# Substitution walkthrough: a 64-residue minibinder against a Paenibacillus oxidoreductase

The target is an oxidoreductase from Paenibacillus, and the sequence shown may be only one domain of it.

Target sequence: MKNQRDGSNQISSILEYCEKKEDLLHRRLSVIINELWDVPGVRTELLTEIEDLYISKGAIYCSVAYEHGIKEGARNSKKSC

Starting binder: MSEEAVEALRRIMDRILERLERMFEKYAEKAGEAIAYFYAEVLEVIKENVKSELMSIIERLLNS

Here is the predicted structure of the unmutated complex.
Amino acid sequence: MKNQRDGSNQISSILEYCEKKEDLLHRRLSVIINELWDVPGVRTELLTEIEDLYISKGAIYCSVAYEHGIKEGARNSKKSC
Amino acid sequence: MSEEAVEALRRIMDRILERLERMFEKYAEKAGEAIAYFYAEVLEVIKENVKSELMSIIERLLNS
Repeated sequence: MKNQRDGSNQISSILEYCEKKEDLLHRRLSVIINELWDVPGVRTELLTEIEDLYISKGAIYCSVAYEHGIKEGARNSKKSC
Repeated sequence: MSEEAVEALRRIMDRILERLERMFEKYAEKAGEAIAYFYAEVLEVIKENVKSELMSIIERLLNS
């Protein structure tokens, strides 16, 4: 009744947490993308801001994955060390 | 007009994906092999999100 695959459930939990943490970045991306639709031509400042926001989202996900991996490593080491 | 915007979006998409891969690669090297699979799974989700969202914009430009 408790035969869950720990790795899969942990990954889903990490991703869900990251999505909630990045909500403000997602909203700002939506605003900038809408401005892209309203402005004729190619606007370098909007493209640069889009890139910067996606990199910021990646940094959040990367940081959360690192912290979670450290916690899992500590739990496993407690058993071995 | 639309062609220029599509090319610019493709360029930043490729750059974003490459930068994310390098960022995760650095963390994976520090974290060690035991937890590298967390990084690979999370990286794939981010790459798919970036790709899906930017390709949706590109598709709209190609149809406009």

Every structure and every binding outcome below was computed by structure prediction; none was measured at the bench.

## R15Y, M23V and I57F

All three positions lie on the binder's helices. R15 (helix 1) formed a salt bridge with the target's E51, M23 (helix 1) sat against the target's A59 and C62, and I57 (helix 2) covered the target's I33 and W37.

Together, these substitutions seem to diminish predicted affinity severely, so the starting design stayed in place. The model gave no reliable placement for the new side chains. One plausible factor is charge: tyrosine can't replace arginine's salt bridge to E51. The other two changes may have contributed as well.

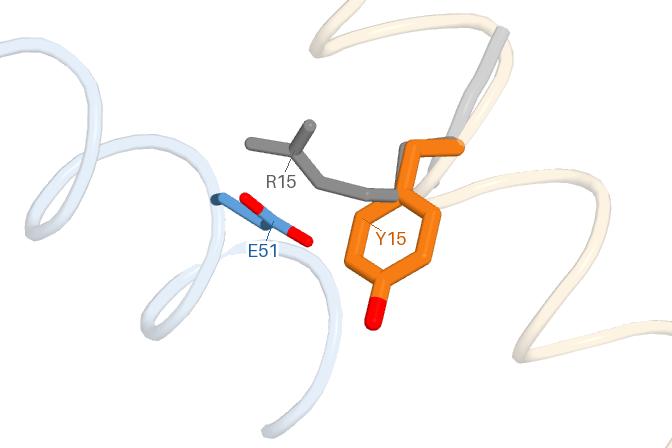
R15Y beside the target's E51, with the old side chain in gray, the new one in orange and the target residue in blue. Here and below, any dashes link polar atoms that lie close in one sampled model; the text goes by what most predictions agree on, which may be fewer bonds.

## V42L and N49E

V42, in helix 2, touched the target's L15, Y61 and A65. N49, one side of the same helix further along, made only marginal contact with the target's Y61.

This pair is predicted to improve binding, and both substitutions were carried forward. L42 reached the target's I11 and I14 while keeping L15 and Y61, though it gave up A65. E49 gained a salt bridge with the target's K57 and an H-bond to Y61. A larger greasy side chain among greasy residues and a negative charge beside a lysine both make chemical sense, but the variant doesn't say how much each contributed.

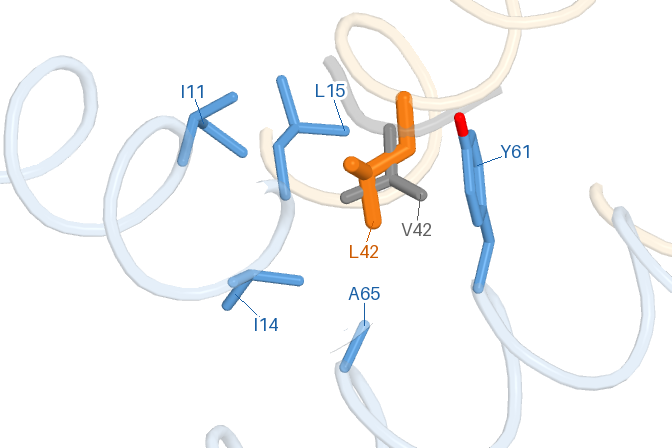
V42L with the target's I11, I14, L15, Y61 and A65.

## I46H, E49W and R60L

These are all in helix 2. I46 lay against the target's K57 and Y61, E49 held its salt bridge with K57 and H-bond to Y61, and R60 rested on the target's W37.

Provided all three substitutions are present, the binder's hold on the target is predicted to loosen greatly. None was kept. H46 still met K57 and Y61 and added G58, and L60 still covered W37. W49 touched K57 but had neither the salt bridge nor the H-bond. Losing that charge pairing is a likely part of the problem, though F24 also lost its contacts with the target's G58 and Y61 in this model.

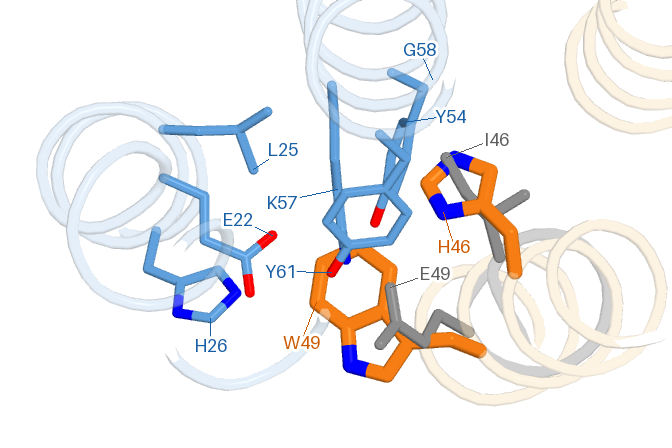
I46H and E49W near the target's E22, L25, H26, Y54, K57, G58 and Y61.

## A5E and M23F

Both are in helix 1. A5 was only just within reach of the target's V42, while M23 nestled against the target's I55, G58, A59 and C62.

One would expect this variant, compared with the best design so far, to bind the target much more weakly, so it was dropped. Neither new side chain was placed with any certainty. E5 brings a charge close to greasy V42, and F23 brings a bulky ring to a spot lined partly by small residues. Either could plausibly hurt, and the two weren't tested apart.

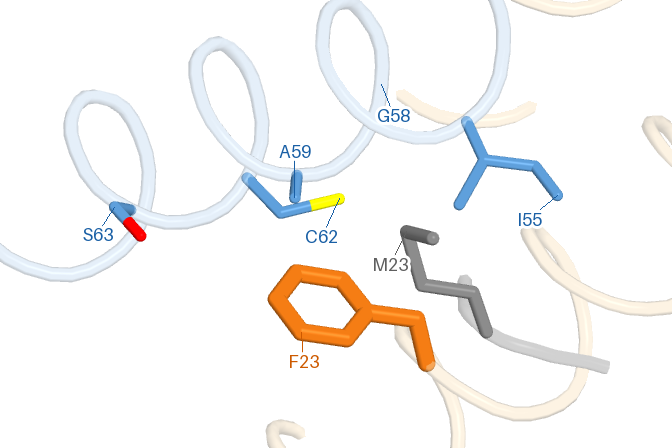
M23F with the target's I55, G58, A59, C62 and S63.

## R15K and E53Q

R15 (helix 1) paired with the target's E51. E53 (helix 2) made an H-bond to the target's Y54 and lay alongside it.

Computed scoring of this pair against the target places it far below the best design so far, which therefore stayed unchanged. The interface wasn't confidently modelled. These are gentle swaps: lysine keeps the positive charge, and glutamine can still form H-bonds. The contacts don't explain so large a predicted loss, nor which substitution matters more.

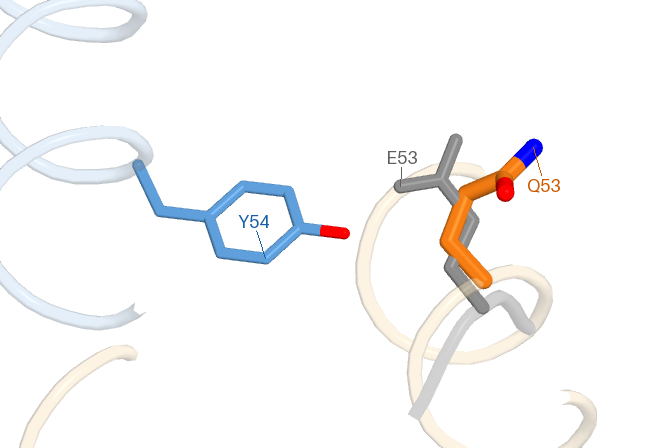
E53Q beside the target's Y54.

## F24Y and L54G

F24, in helix 1, contacted the target's G58, Y61 and C62. L54, in helix 2, grazed the target's I50 and Y54.

The two substitutions together seem to diminish predicted affinity by a wide margin, and neither was adopted. No dependable pose came out for either residue. L54G strips away a greasy side chain and puts flexible glycine in a helix, a reasonable suspect. F24Y adds only a hydroxyl, but its share of the loss can't be separated.

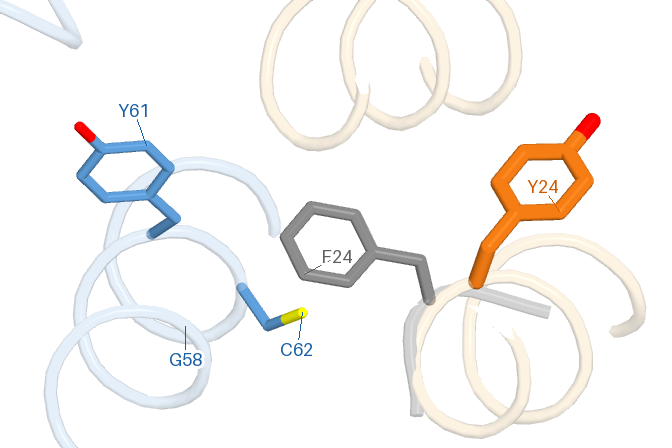
F24Y with the target's G58, Y61 and C62.

## E41D, L42R and I46W

Three helix 2 positions changed here. E41 touched the target's I11, L42 sat among I11, I14, L15 and Y61, and I46 met K57 and Y61.

This combination is predicted to weaken binding drastically, so L42 and its neighbors were retained. The model couldn't settle the altered side chains. The likeliest culprit is L42R, which puts a positive charge where the target offers mostly greasy side chains. I46W is a large change too, and the variant can't rule it out.

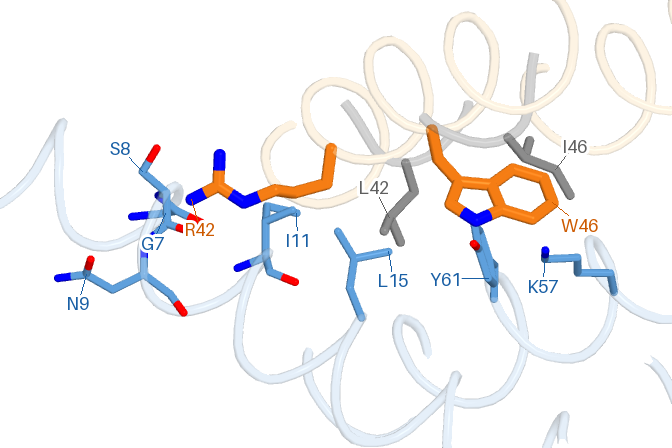
I46W and L42R near the target's G7, S8, N9, I11, L15, K57 and Y61.

## A5L, I12L and Y39F

A5 and I12 are in helix 1. A5 hardly met the target's V42, and I12 sat on the target's L47. Y39, in helix 2, touched C62 and A65 and made an H-bond to the backbone of the target's Y66.

Provided these three substitutions are present, the binder's hold on the target is predicted to tighten. All three were carried forward. L5 now made proper contact with V42, L12 touched I50 and E51 as well as L47, and F39 lay against C62, A65 and Y66. The H-bond went, as did L9's contact with L47. The added greasy contact from L5 and L12 may outweigh those losses, but no substitution was tested alone.

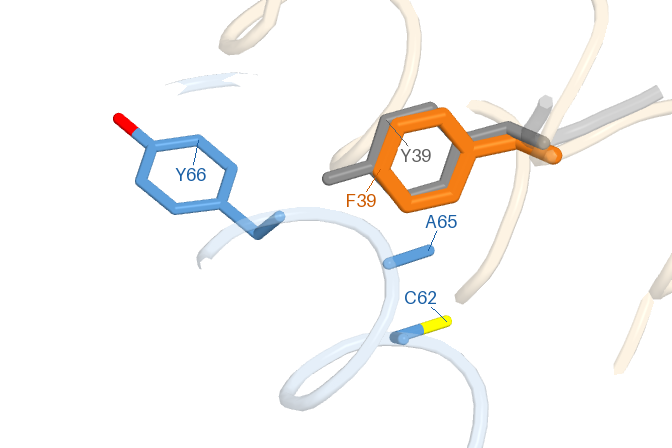
Y39F with the target's C62, A65 and Y66.

## I16Y and L20E

These two are in helix 1. I16 contacted the target's E51 and Y54, and L20 contacted the target's I55.

One would expect this variant, compared with the best design so far, to bind the target far more weakly, and it went no further. The predicted pose was too uncertain to read new contacts from. L20E sets a charged side chain against greasy I55, which probably costs something. What I16Y adds to the damage is unclear.

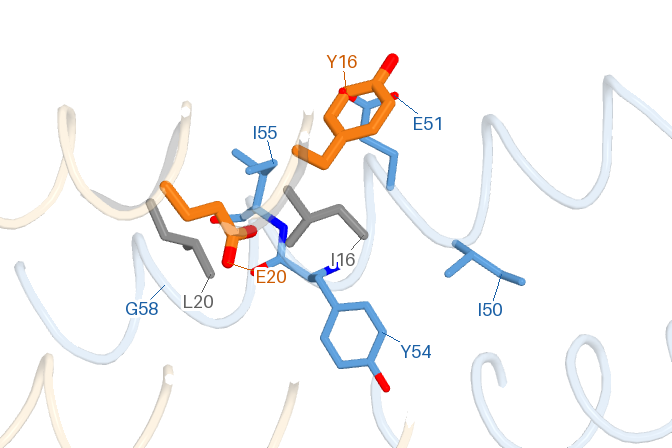
I16Y and L20E with the target's I50, E51, Y54, I55 and G58.

## L12F and I46V

L12, in helix 1, touched the target's L47, I50 and E51. I46, in helix 2, touched the target's K57 and Y61.

Computed scoring of the pair places it far below the best design so far, so L12 and I46 remained. F12 kept L47 and I50 but lost E51, and V46 kept Y61 but lost K57. Valine is smaller than isoleucine, which fits its reduced reach. F24 also lost G58 and Y61, while E53 and L61 each gained a contact. These modest shifts don't fully account for such a large predicted drop.

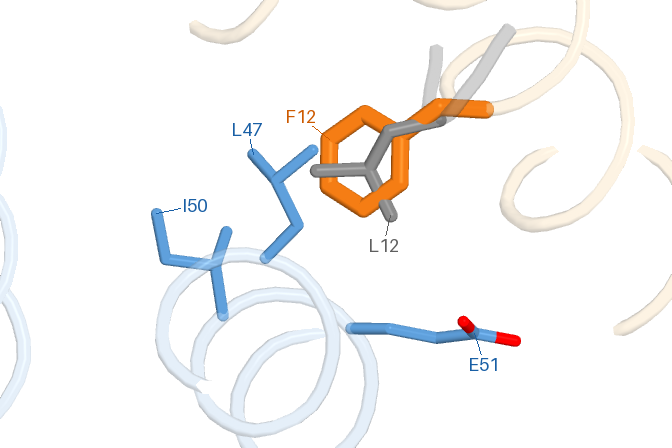
L12F with the target's L47, I50 and E51.

## Y27N and E53T

Y27, in helix 1, lay against the target's C62 and Y66. E53, in helix 2, made an H-bond to the target's Y54.

Together they seem to diminish predicted affinity severely, and both were rejected. Neither residue had a trustworthy position in the model. Asparagine is smaller and more polar than tyrosine and has no ring to set against Y66, a likely cost. E53T also removes a negative charge, so the blame may be shared.

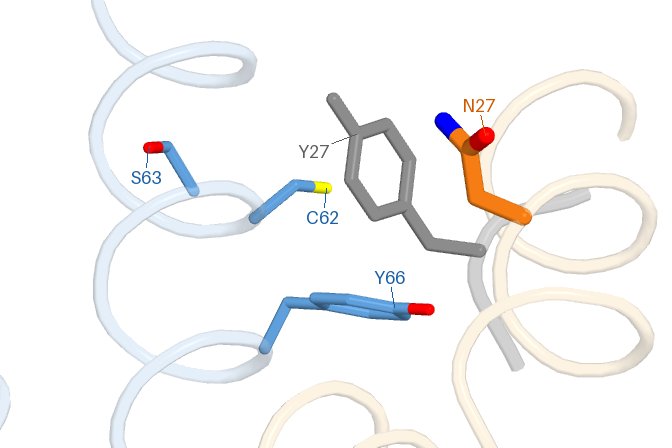
Y27N with the target's C62, S63 and Y66.

## M23Q and Y27W

Both sit in helix 1. M23 contacted the target's I55, G58, A59 and C62, and Y27 contacted C62 and Y66.

This pair is predicted to weaken binding by a wide margin, so M23 and Y27 stayed. The new side chains weren't confidently placed. Glutamine is more polar than methionine, which suits a partly greasy pocket less well. That makes M23Q a reasonable suspect, but not a proven one.

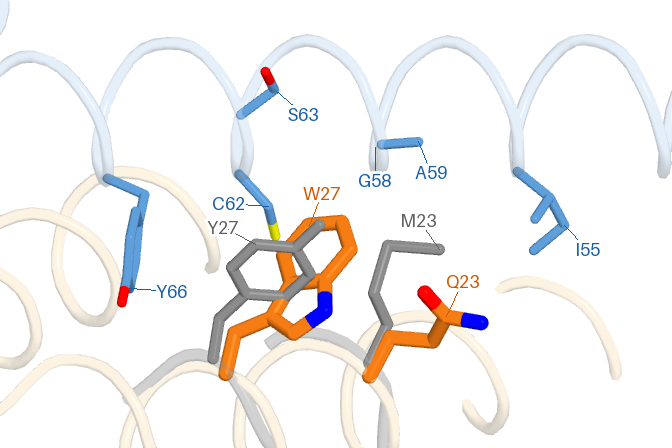
Y27W and M23Q with the target's I55, G58, A59, C62, S63 and Y66.

## F39Y and E53D

Both are in helix 2. F39 touched the target's C62, A65 and Y66, and E53 made its H-bond to Y54.

Provided both substitutions are present, the binder's hold on the target is predicted to loosen greatly. Neither was kept. The model offered no firm pose. Y39 had been part of earlier designs with a well-defined interface, so tyrosine there isn't unworkable in itself. E53D keeps the charge on a shorter side chain, which may reach Y54 less well.

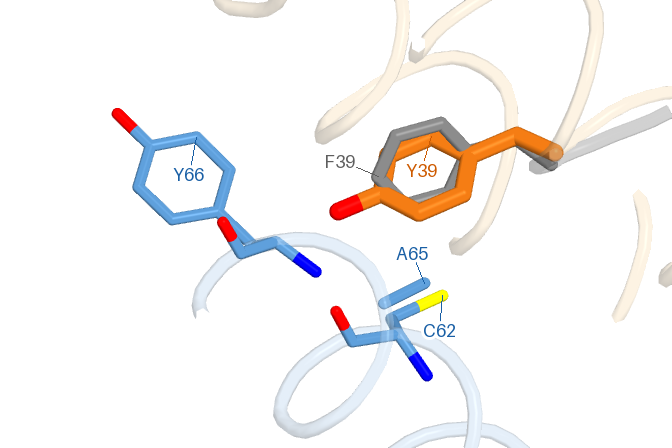
F39Y with the target's C62, A65 and Y66.

## Y27W, I35M and R60K

Y27, in helix 1, touched the target's C62 and Y66. I35, in the loop between the helices, touched G69, and R60, in helix 2, rested on W37.

One would expect this variant, compared with the best design so far, to bind the target much more weakly, so it was set aside. Yet the direct contacts looked healthy: W27 added S63, M35 added E72, and K60 still covered W37. Elsewhere, F24 lost Y61, F38 lost H68 and L42 lost I11. The contacts don't clearly explain the size of the predicted drop.

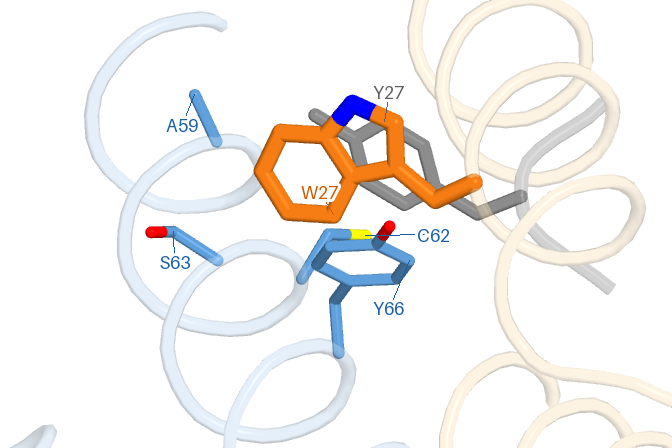
Y27W with the target's A59, C62, S63 and Y66.

## Y27W and F38I

Y27 (helix 1) still faced the target's C62 and Y66. F38, at the start of helix 2, lay against the target's Q10, I11, I14 and H68.

Computed scoring of this pair places it above the best design so far, and both substitutions were carried forward. W27 again touched C62, S63 and Y66, while I38 made only light contact with its surroundings. E53 also regained its contact alongside Y54. Tryptophan's larger aromatic surface suits this spot, but it made the same contacts in the previous variant, so they can't be the whole story. F38I may matter too, for reasons the contacts don't show.

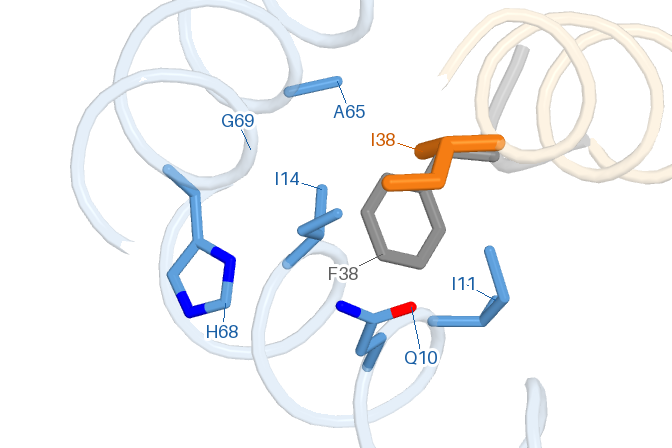
F38I with the target's Q10, I11, I14, A65, H68 and G69.

## L5D, I57L and R60K

L5, in helix 1, covered the target's V42. In helix 2, I57 sat on I33 and W37, and R60 also lay on W37.

The three together seem to diminish predicted affinity severely, and the best design so far was left alone. No clear pose emerged. L5D looks the most disruptive on paper, since it swaps a greasy side chain for a charged one beside V42. I57L and R60K are milder, but they weren't cleared separately.

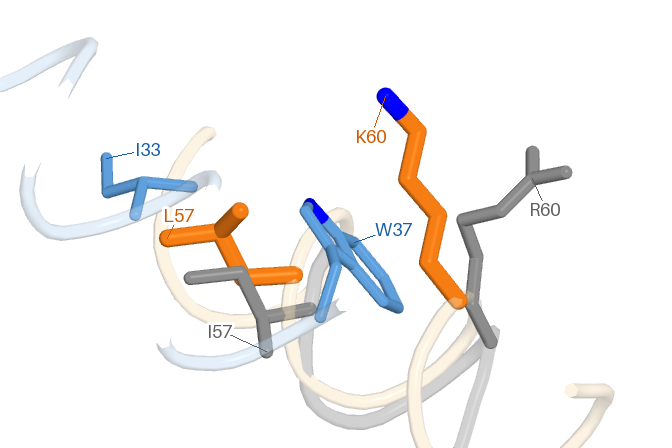
I57L and R60K with the target's I33 and W37.

## I16N and W27Y

Both are in helix 1. I16 touched the target's E51 and Y54, and W27 touched C62, S63 and Y66.

This pair is predicted to weaken binding drastically, so I16 and W27 were kept. The model didn't resolve either new residue. Y27 had served in earlier designs, which makes I16N the stronger suspect: it trades a greasy side chain for a smaller, polar one. That remains an inference.

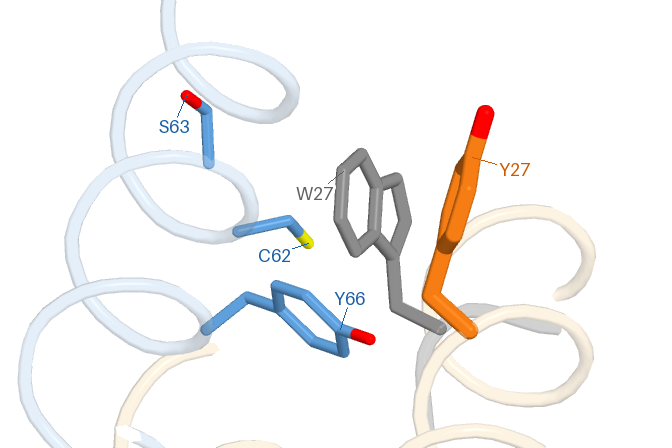
W27Y with the target's C62, S63 and Y66.

## I16K, R19Y and F39I

I16 and R19 are in helix 1. I16 contacted the target's E51 and Y54, while R19 contacted E51 and I55 and formed a salt bridge with E51. F39, in helix 2, lay against C62, A65 and Y66.

Provided these substitutions are present, the binder's hold on the target is predicted to loosen greatly, and none was adopted. Their placement was too uncertain to interpret. R19Y gives up the salt bridge with E51, a likely cost, though I16K and F39I may also contribute.

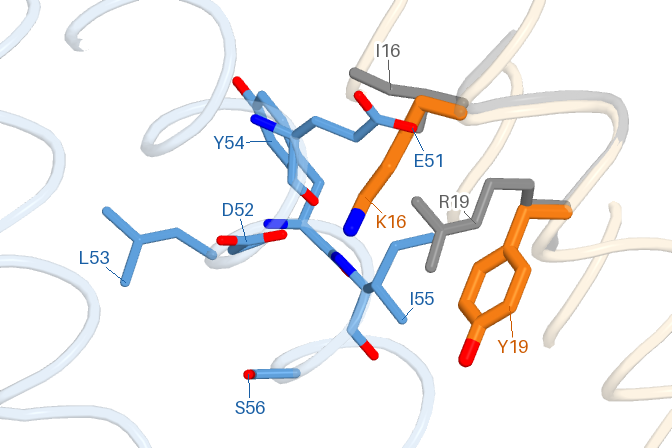
I16K and R19Y with the target's E51, D52, L53, Y54, I55 and S56.

## The resulting design

The best design overall carries V42L, N49E, A5L, I12L, Y39F, Y27W and F38I. It is predicted to bind far better than the starting design, with a confidently modelled interface.

Final binder: MSEELVEALRRLMDRILERLERMFEKWAEKAGEAIAYIFAELLEVIKEEVKSELMSIIERLLNS

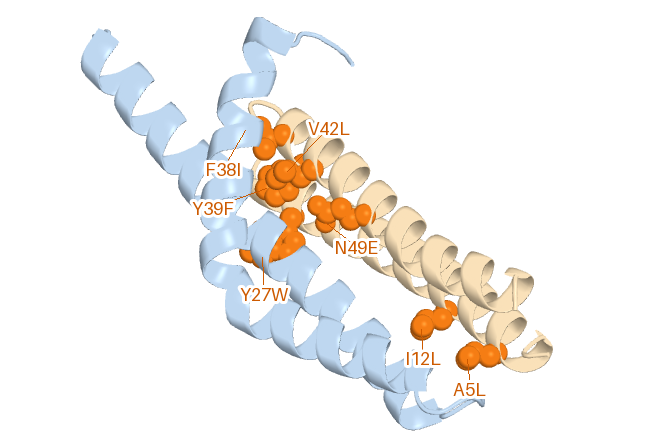
The whole final complex, with the target in pale blue, the binder in pale orange and the side chains that differ from the start as orange spheres.

## What this target wants from a binder

The predictions favor two helices presenting greasy surface, with charges only where the target can answer them. On helix 1, L5 and L12 suit the target's V42, L47 and I50, while I16, L20 and M23 line the stretch from E51 to C62. Polar or charged replacements at 5, 16, 20 and 23 appeared only in variants predicted to be far worse. So did bulkier or smaller swaps at 23, though always with partners.

R15 and R19 both pair with the target's E51. Even R15K came with a large predicted loss, so positive charge alone may not be enough, although E53Q was present too.

An aromatic residue at 27 fits C62 and Y66. Tryptophan was in the best design, but it also appeared in two poor variants, so its neighbors matter. At 39, phenylalanine and tyrosine both appeared in working models, with phenylalanine in the best one.

On helix 2, L42 belongs among I11, I14, L15 and Y61, and arginine there is best avoided. E49 answers K57. E53 sits by Y54, and its glutamine, threonine and aspartate replacements all accompanied large predicted losses. I57 and R60 cover W37; leucine and lysine at 60 kept that contact, so the contacts give no clear reason to insist on arginine.

The predictions therefore favor keeping the greasy core and the acid–base pairs intact, and testing substitutions singly wherever partners blur the answer.